Mutating an antibody Fv against Frizzled-2

Target, the FZ domain of Caenorhabditis elegans Frizzled-2: GKRQKCEQITIPLCKGIGYNMTSFPNSYGHEKQEEAGLEVHQFYPLVEVGCFQHLKFFLCTMYTPICQENYDKPILPCMELCVEARSKCSPIMAKYGFRWPETLSCEALPKMSDQMSTGNICAAP

Starting Fv: VH: QVQLVQSGAEVKKPGSSVKVSCKASGYTSDYDYISWVRQAPGQGLEYLGIILPALDITNYNEKFKGRVTITADKSTSTAYMELSSLRSEDTAVYYCARSSVTENFGFQAMYVWGQGTMVTVSS VL: DVVMTQSPLSLPVTLGQPASISCRSSQSLLSILGRPALYWFQQRPGQSPRRLIYEASNRASGVPDRFSGSGSGTDFTLKISRVEAEDVGVYYCMQTSRARYTFGQGTKLEIK

Predicted structure:
């Protein structure tokens, strides 16, 4: 695909997490950061319970994916990060009747183990 | 119990602005959203926009592009909706409604509504 | 914008009889957690709207069990098993799957 134009992260939840540039639309079809911000904040109670120390980083890389000027597509979190988030946070979600959401499916995410062979990079903390 | 109390009725001339307040009584948290909805006489409900006060994030119905401004003052637990360049078709009851993310990870949209503020636009 | 279409728009019902209101969306309604992003509200004459059903099928606190919601995807239904005089008013469905929330046109329930 064409190179994405990067923009500065403006969503307060996703500032100071290790990167500051993102691109839109995201994989959820949000056209603007404010749309993503209103939705990702709904995970705030899950972040607050502390089930996984990198959950905020995972959520932010899903909603405000990393944008690098010299890479031709948004950088999503690595599958391994998603699997760890799911493993550590699913028990508390299940207590309240939630399964891991399909919107956070791990199976479509790039594998960290494949970066060297494919040149496809993904985000890890 | 959370209640939302809105400012009183207003009569305005075309071309002017109105600012309606919505004060939450009871507790507030970083999980609270305030939405604004209007209802013209004999008509249905129409969404204006939303604010997440904890993070000062807003989103507006694009039909009102540039005419609606939603703000909040956390120190007074009060949200505001300002509608500018008023027209006769803006005559409506304006409601605020509170949404929250709950401890059980659910999003509770508009679970509490204010009493409504009648805004009449006439010459 | 997601278009919400209610049917019927006017619903005269005999006291004690069931009532059913349909709401159809122009696209599938899912929240960020994969739950139905569909809500039902009741507005009694002269009052503010109040929430009846959240996430398509869950009754809000204080709502009598004669109210029930069902549906998924694009088709949703609000049912009242036995209509009472206090149920007179206008009923609205609303979606929250997209940032610009939208309401159905409203269904006016009347006792005939």

The site centres on the target's helical stretch from Glu34 to Leu46, flanked by Pro12 and a patch around Tyr96 and Phe98. Antibody residues carry H: (heavy) or L: (light) and are numbered sequentially along each chain; target residues have no prefix. None of these antibodies has been made or assayed, so all structures and outcomes are predictions.

Does H:p.Tyr31Ile bind less or more avidly than the starting design?

Result: Far less avidly, by prediction. H:Tyr31 in CDR-H1 lies against Tyr44 and Pro45, and with isoleucine no reliable binding mode emerges. A short, branched side chain probably cannot cover that surface.

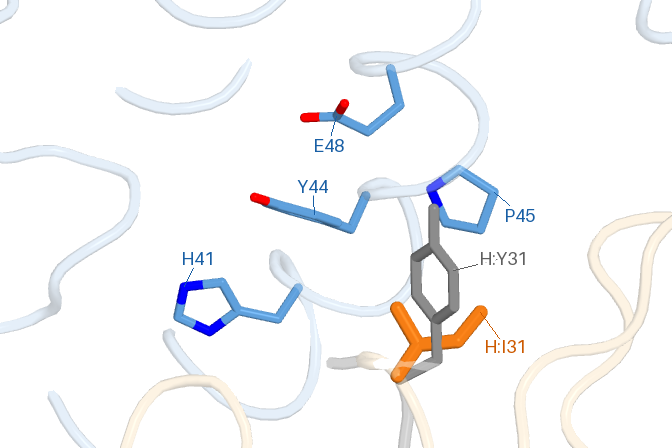
H:p.Tyr31Ile, with the old side chain gray, the new one orange, and target His41, Tyr44, Pro45 and Glu48 blue. Each close-up shows one of several predicted models, with close polar atoms joined by dashes; a bond that most other predictions lack is treated as absent in the text.

Is L:p.Ile32Lys + L:p.Ala99Tyr a gain or a loss for binding?

Result: A predicted loss. L:Ile32 touches Glu39, Gln42, Phe43 and Tyr63, while L:Ala99 rests on Glu35. The mutant cannot be placed with confidence, and neither mutation can be blamed alone.

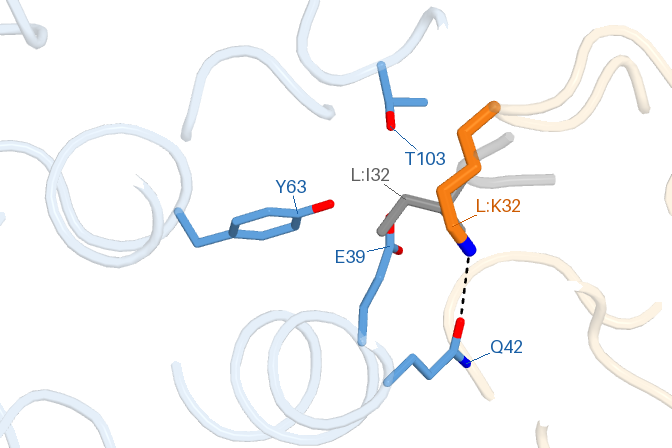
L:p.Ile32Lys with Glu39, Gln42 and Tyr63, the old binder overlaid on the new pose.

Should we worry that H:p.Leu55His + L:p.Ile32Asn might wreck binding?

Result: No, predicted binding is about the same, and the starting design stays. H:His55 keeps leucine's contacts with Pro12 and His41. L:Asn32 loses Tyr63 and a backbone hydrogen bond to Thr103, but hydrogen-bonds to Gln42 and the Glu39 backbone, perhaps an even trade.

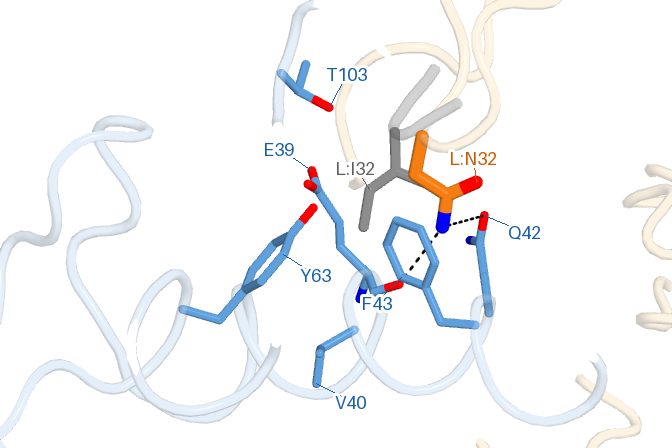
L:p.Ile32Asn with Glu39, Gln42, Phe43 and Thr103.

Does H:p.Phe107Ser + L:p.Ala99Lys bind less or more avidly than the best design so far?

Result: Far less avidly, as modelled. H:Phe107 originally leans on Gln42, and the mutant has no dependable pose. Serine may leave a gap, or lysine may fit poorly despite the opposite charge of Glu35.

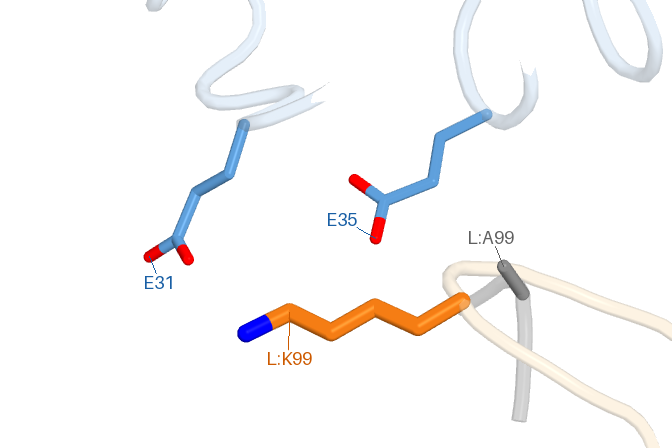
L:p.Ala99Lys with Glu31 and Glu35.

Would you call H:p.Tyr31Trp + H:p.Phe105Tyr a gain or a loss?

Result: A large predicted loss. H:Phe105 in CDR-H3 sits among Pro45, Leu46, Ile92, Tyr96 and Phe98. That greasy patch may reject a hydroxyl, or tryptophan may crowd Tyr44 and Pro45; the mutant's placement is too uncertain to say.

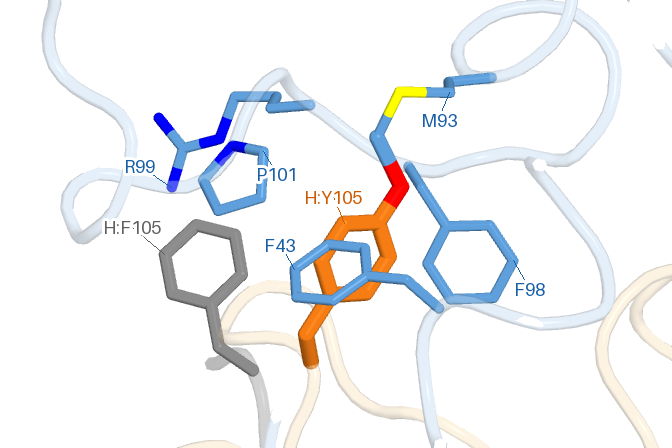
H:p.Phe105Tyr with Phe43, Met93 and Phe98, the old binder overlaid on the new pose.

Is there reason to fear that H:p.Val101Leu harms binding?

Result: Yes, binding is predicted to worsen greatly. H:Val101 fits against Gln42 and Pro45, and leucine yields no convincing complex. Both are hydrophobic, so size or shape is the likely problem.

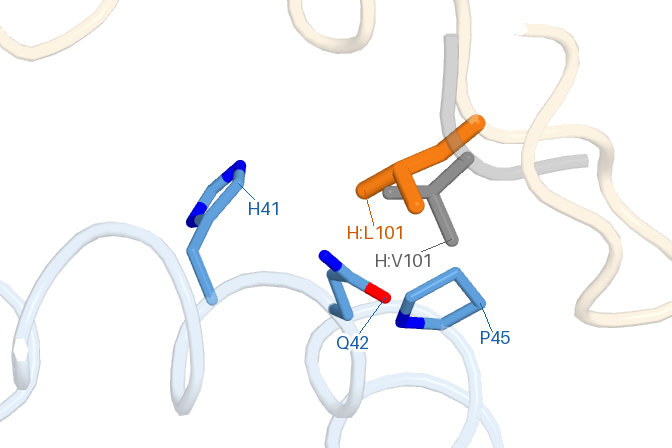
H:p.Val101Leu with His41, Gln42 and Pro45.

Does L:p.Ser97His hold the target less or more avidly?

Result: Less avidly, the prediction says. L:Ser97 only grazes Glu39, and the histidine design finds no settled pose. The ring may need more room, but the contacts do not establish this.

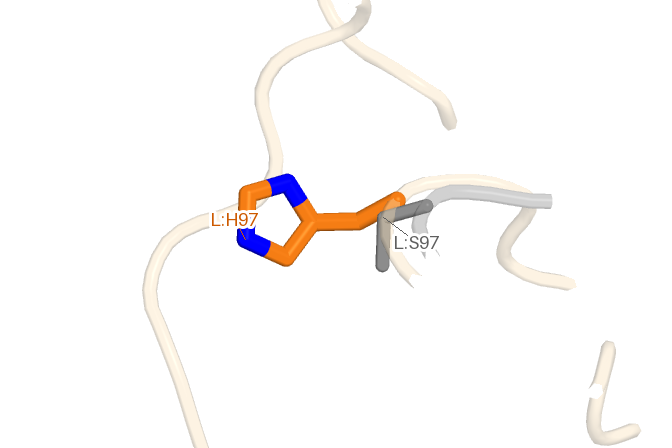
L:p.Ser97His, with no target residue near enough to draw.

Is H:p.Glu103Val a gain or a loss, in your view?

Result: Probably a loss, as computed. H:Glu103 merely brushes Tyr96, whereas valine presses on Tyr96 and Pro45. However, H:Phe105 loses Pro45 and Leu46, and H:Asp30 loses its backbone hydrogen bond to His41. These losses may outweigh the new contacts here and elsewhere.

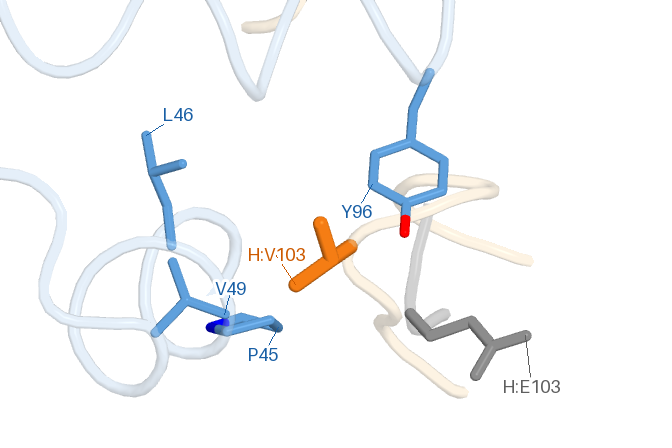
H:p.Glu103Val with Pro45, Leu46 and Tyr96.

Should we worry about what H:p.Tyr31Arg + H:p.Leu55Glu does to binding?

Result: No, binding is predicted to improve greatly, and this becomes the best design so far. H:Arg31 preserves the packing against Tyr44 and Pro45, presumably through its long aliphatic stem. H:Glu55 in CDR-H2 keeps Pro12, trades His41 for Leu13 and hydrogen-bonds to the Leu13 backbone. A carboxylate suits an exposed loop amide, though this pair alone cannot assign the credit.

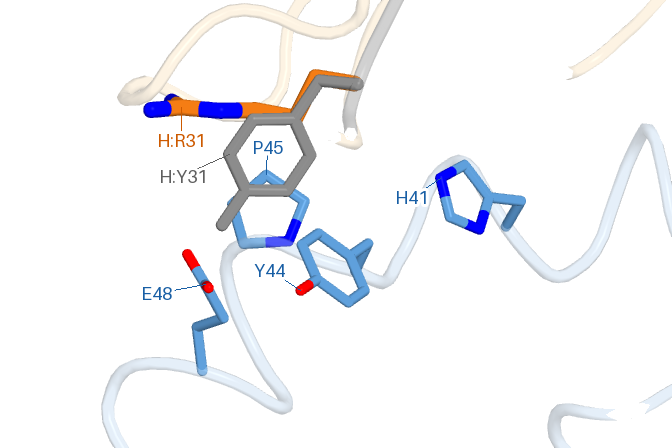
H:p.Tyr31Arg with His41, Tyr44, Pro45 and Glu48.

Does adding H:p.Thr102Trp + L:p.Leu33Ile make binding less or more avid?

Result: About equally avid, by prediction, so neither is kept. H:Trp102, like threonine, hardly reaches Pro45. L:Ile33 retains Phe98 but gives up Phe43 and Pro101, apparently at little net cost.

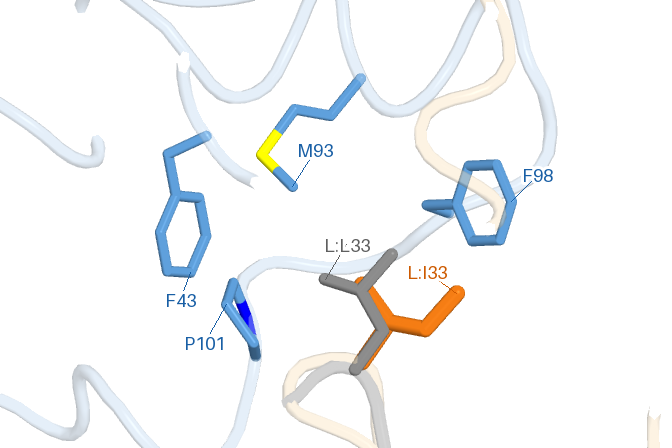
L:p.Leu33Ile with Phe43, Phe98 and Pro101.

Does H:p.Glu103Asp + L:p.Ile32Pro amount to a gain or a loss?

Result: A slight predicted gain, and both are carried forward. H:Asp103 remains peripheral, while L:Pro32 keeps isoleucine's contacts with Glu39, Gln42 and Phe43 and the backbone bond to Thr103. H:Phe105 picks up Ile92 again, which may help, but neither mutation is isolated.

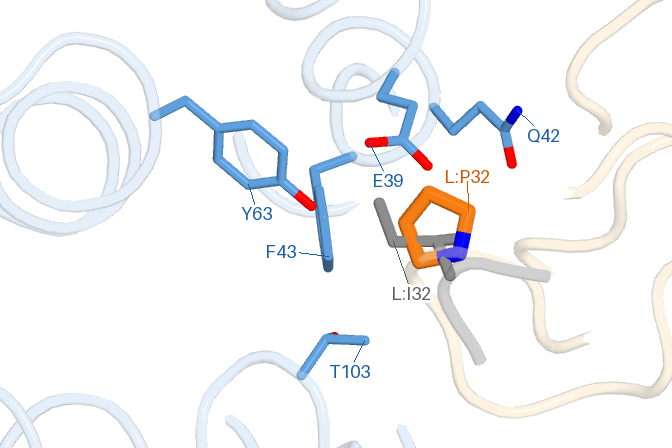
L:p.Ile32Pro with Glu39, Gln42, Phe43 and Thr103.

Need we fear that H:p.Val101Asp + H:p.Phe105Val spoils binding?

Result: Yes, predicted binding is far worse. The original residues share Pro45, and H:Phe105 spans the hydrophobic patch. The mutant has no trustworthy pose, plausibly because aspartate buries a charge, valine cannot fill the ring's space, or both.

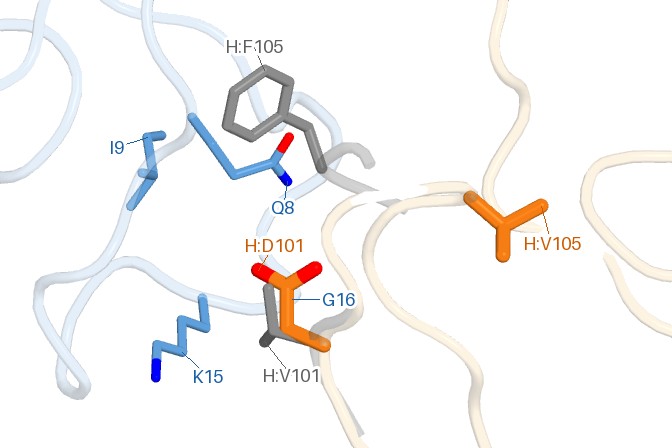
H:p.Val101Asp + H:p.Phe105Val with Gln8, Ile9, Lys15 and Gly16, the old binder overlaid on the new pose.

Does H:p.Arg31Tyr + L:p.Pro32Arg bind less or more avidly than the best design so far?

Result: About equally avidly, as modelled, and the pair is dropped. H:Arg31 by now forms a salt bridge with Glu48, which tyrosine replaces with a hydrogen bond. L:Arg32 adds hydrogen bonding to Gln42, but H:Phe105 loses Ile92 and Met93, so the changes may cancel.

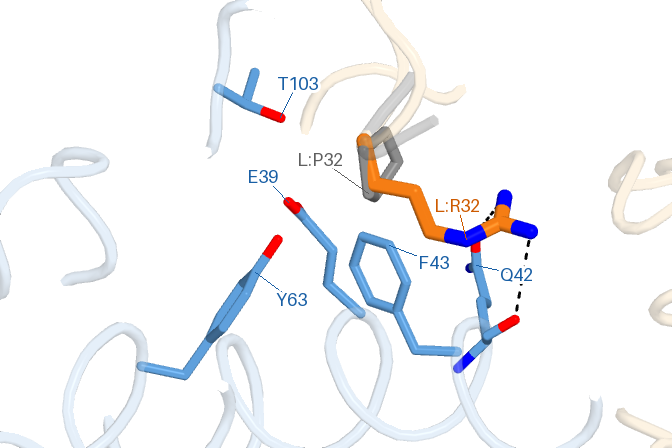
L:p.Pro32Arg with Glu39, Gln42, Phe43 and Thr103.

Is H:p.Arg31Tyr alone a gain or a loss?

Result: Seemingly neither; the prediction is a wash, and arginine stays. Tyrosine gives up Pro45 and the Glu48 salt bridge, keeps Tyr44 and engages His41. This suggests that H:Glu55 supplies much of the earlier large gain, although the background now differs.

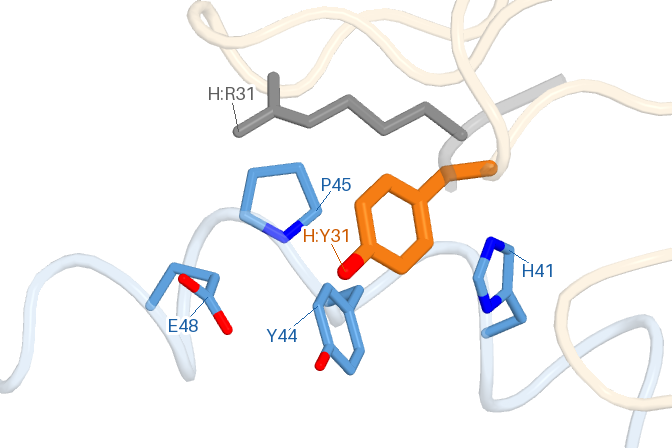
H:p.Arg31Tyr with His41, Tyr44, Pro45 and Glu48.

Should we worry that H:p.Phe107Tyr might wreck binding?

Result: No, it is expected to enhance binding slightly, and it is kept. Both rings lie against Gln42. A hydroxyl may suit that polar neighbour, but no new contact explains the gain.

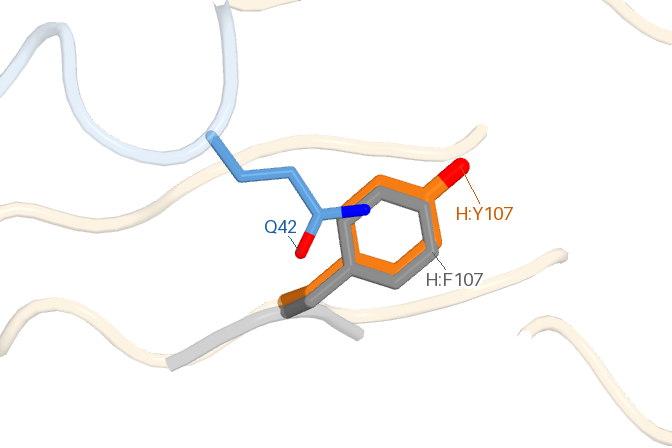
H:p.Phe107Tyr with Gln42.

The best design overall is H:p.Tyr31Arg + H:p.Leu55Glu + H:p.Glu103Asp + H:p.Phe107Tyr + L:p.Ile32Pro, predicted to bind far better than the start: VH: QVQLVQSGAEVKKPGSSVKVSCKASGYTSDRDYISWVRQAPGQGLEYLGIILPAEDITNYNEKFKGRVTITADKSTSTAYMELSSLRSEDTAVYYCARSSVTDNFGYQAMYVWGQGTMVTVSS VL: DVVMTQSPLSLPVTLGQPASISCRSSQSLLSPLGRPALYWFQQRPGQSPRRLIYEASNRASGVPDRFSGSGSGTDFTLKISRVEAEDVGVYYCMQTSRARYTFGQGTKLEIK

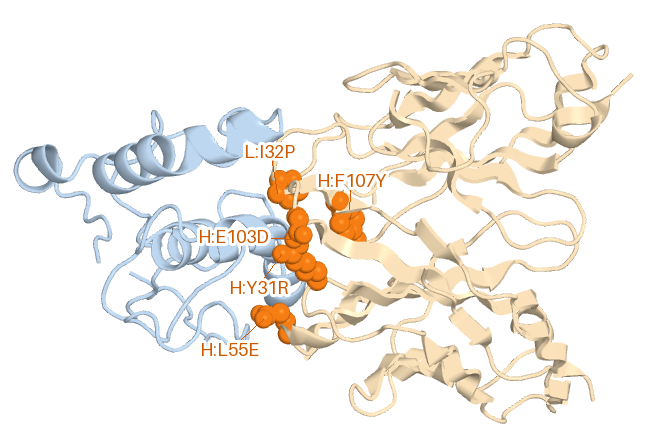
The final complex, with the target pale blue, the binder pale orange and the mutated side chains as orange spheres.

Against this target, the predictions favor a closely fitted hydrophobic centre: compact H:Val101 on Gln42 and Pro45, and H:Phe105 in the patch around Leu46, Tyr96 and Phe98. Around it they favor glutamate at H:55 reaching the Leu13 backbone, arginine or tyrosine at H:31 over Tyr44, and an aromatic ring at H:107 on Gln42, with tyrosine slightly ahead. L:32, facing Glu39, Gln42 and Phe43, appears more tolerant: designs with isoleucine, asparagine, proline or arginine there hold up.

The predictions disfavor isoleucine at H:31, leucine at H:101, histidine at L:97 and probably valine at H:103. Designs that replace H:Phe105, enlarge L:Ala99, or carry H:Asp101, H:Ser107 or L:Lys32 also fare worse, though those mutations appear only in pairs. New contacts at the rim seem to offer little when they loosen the packing of H:Phe105.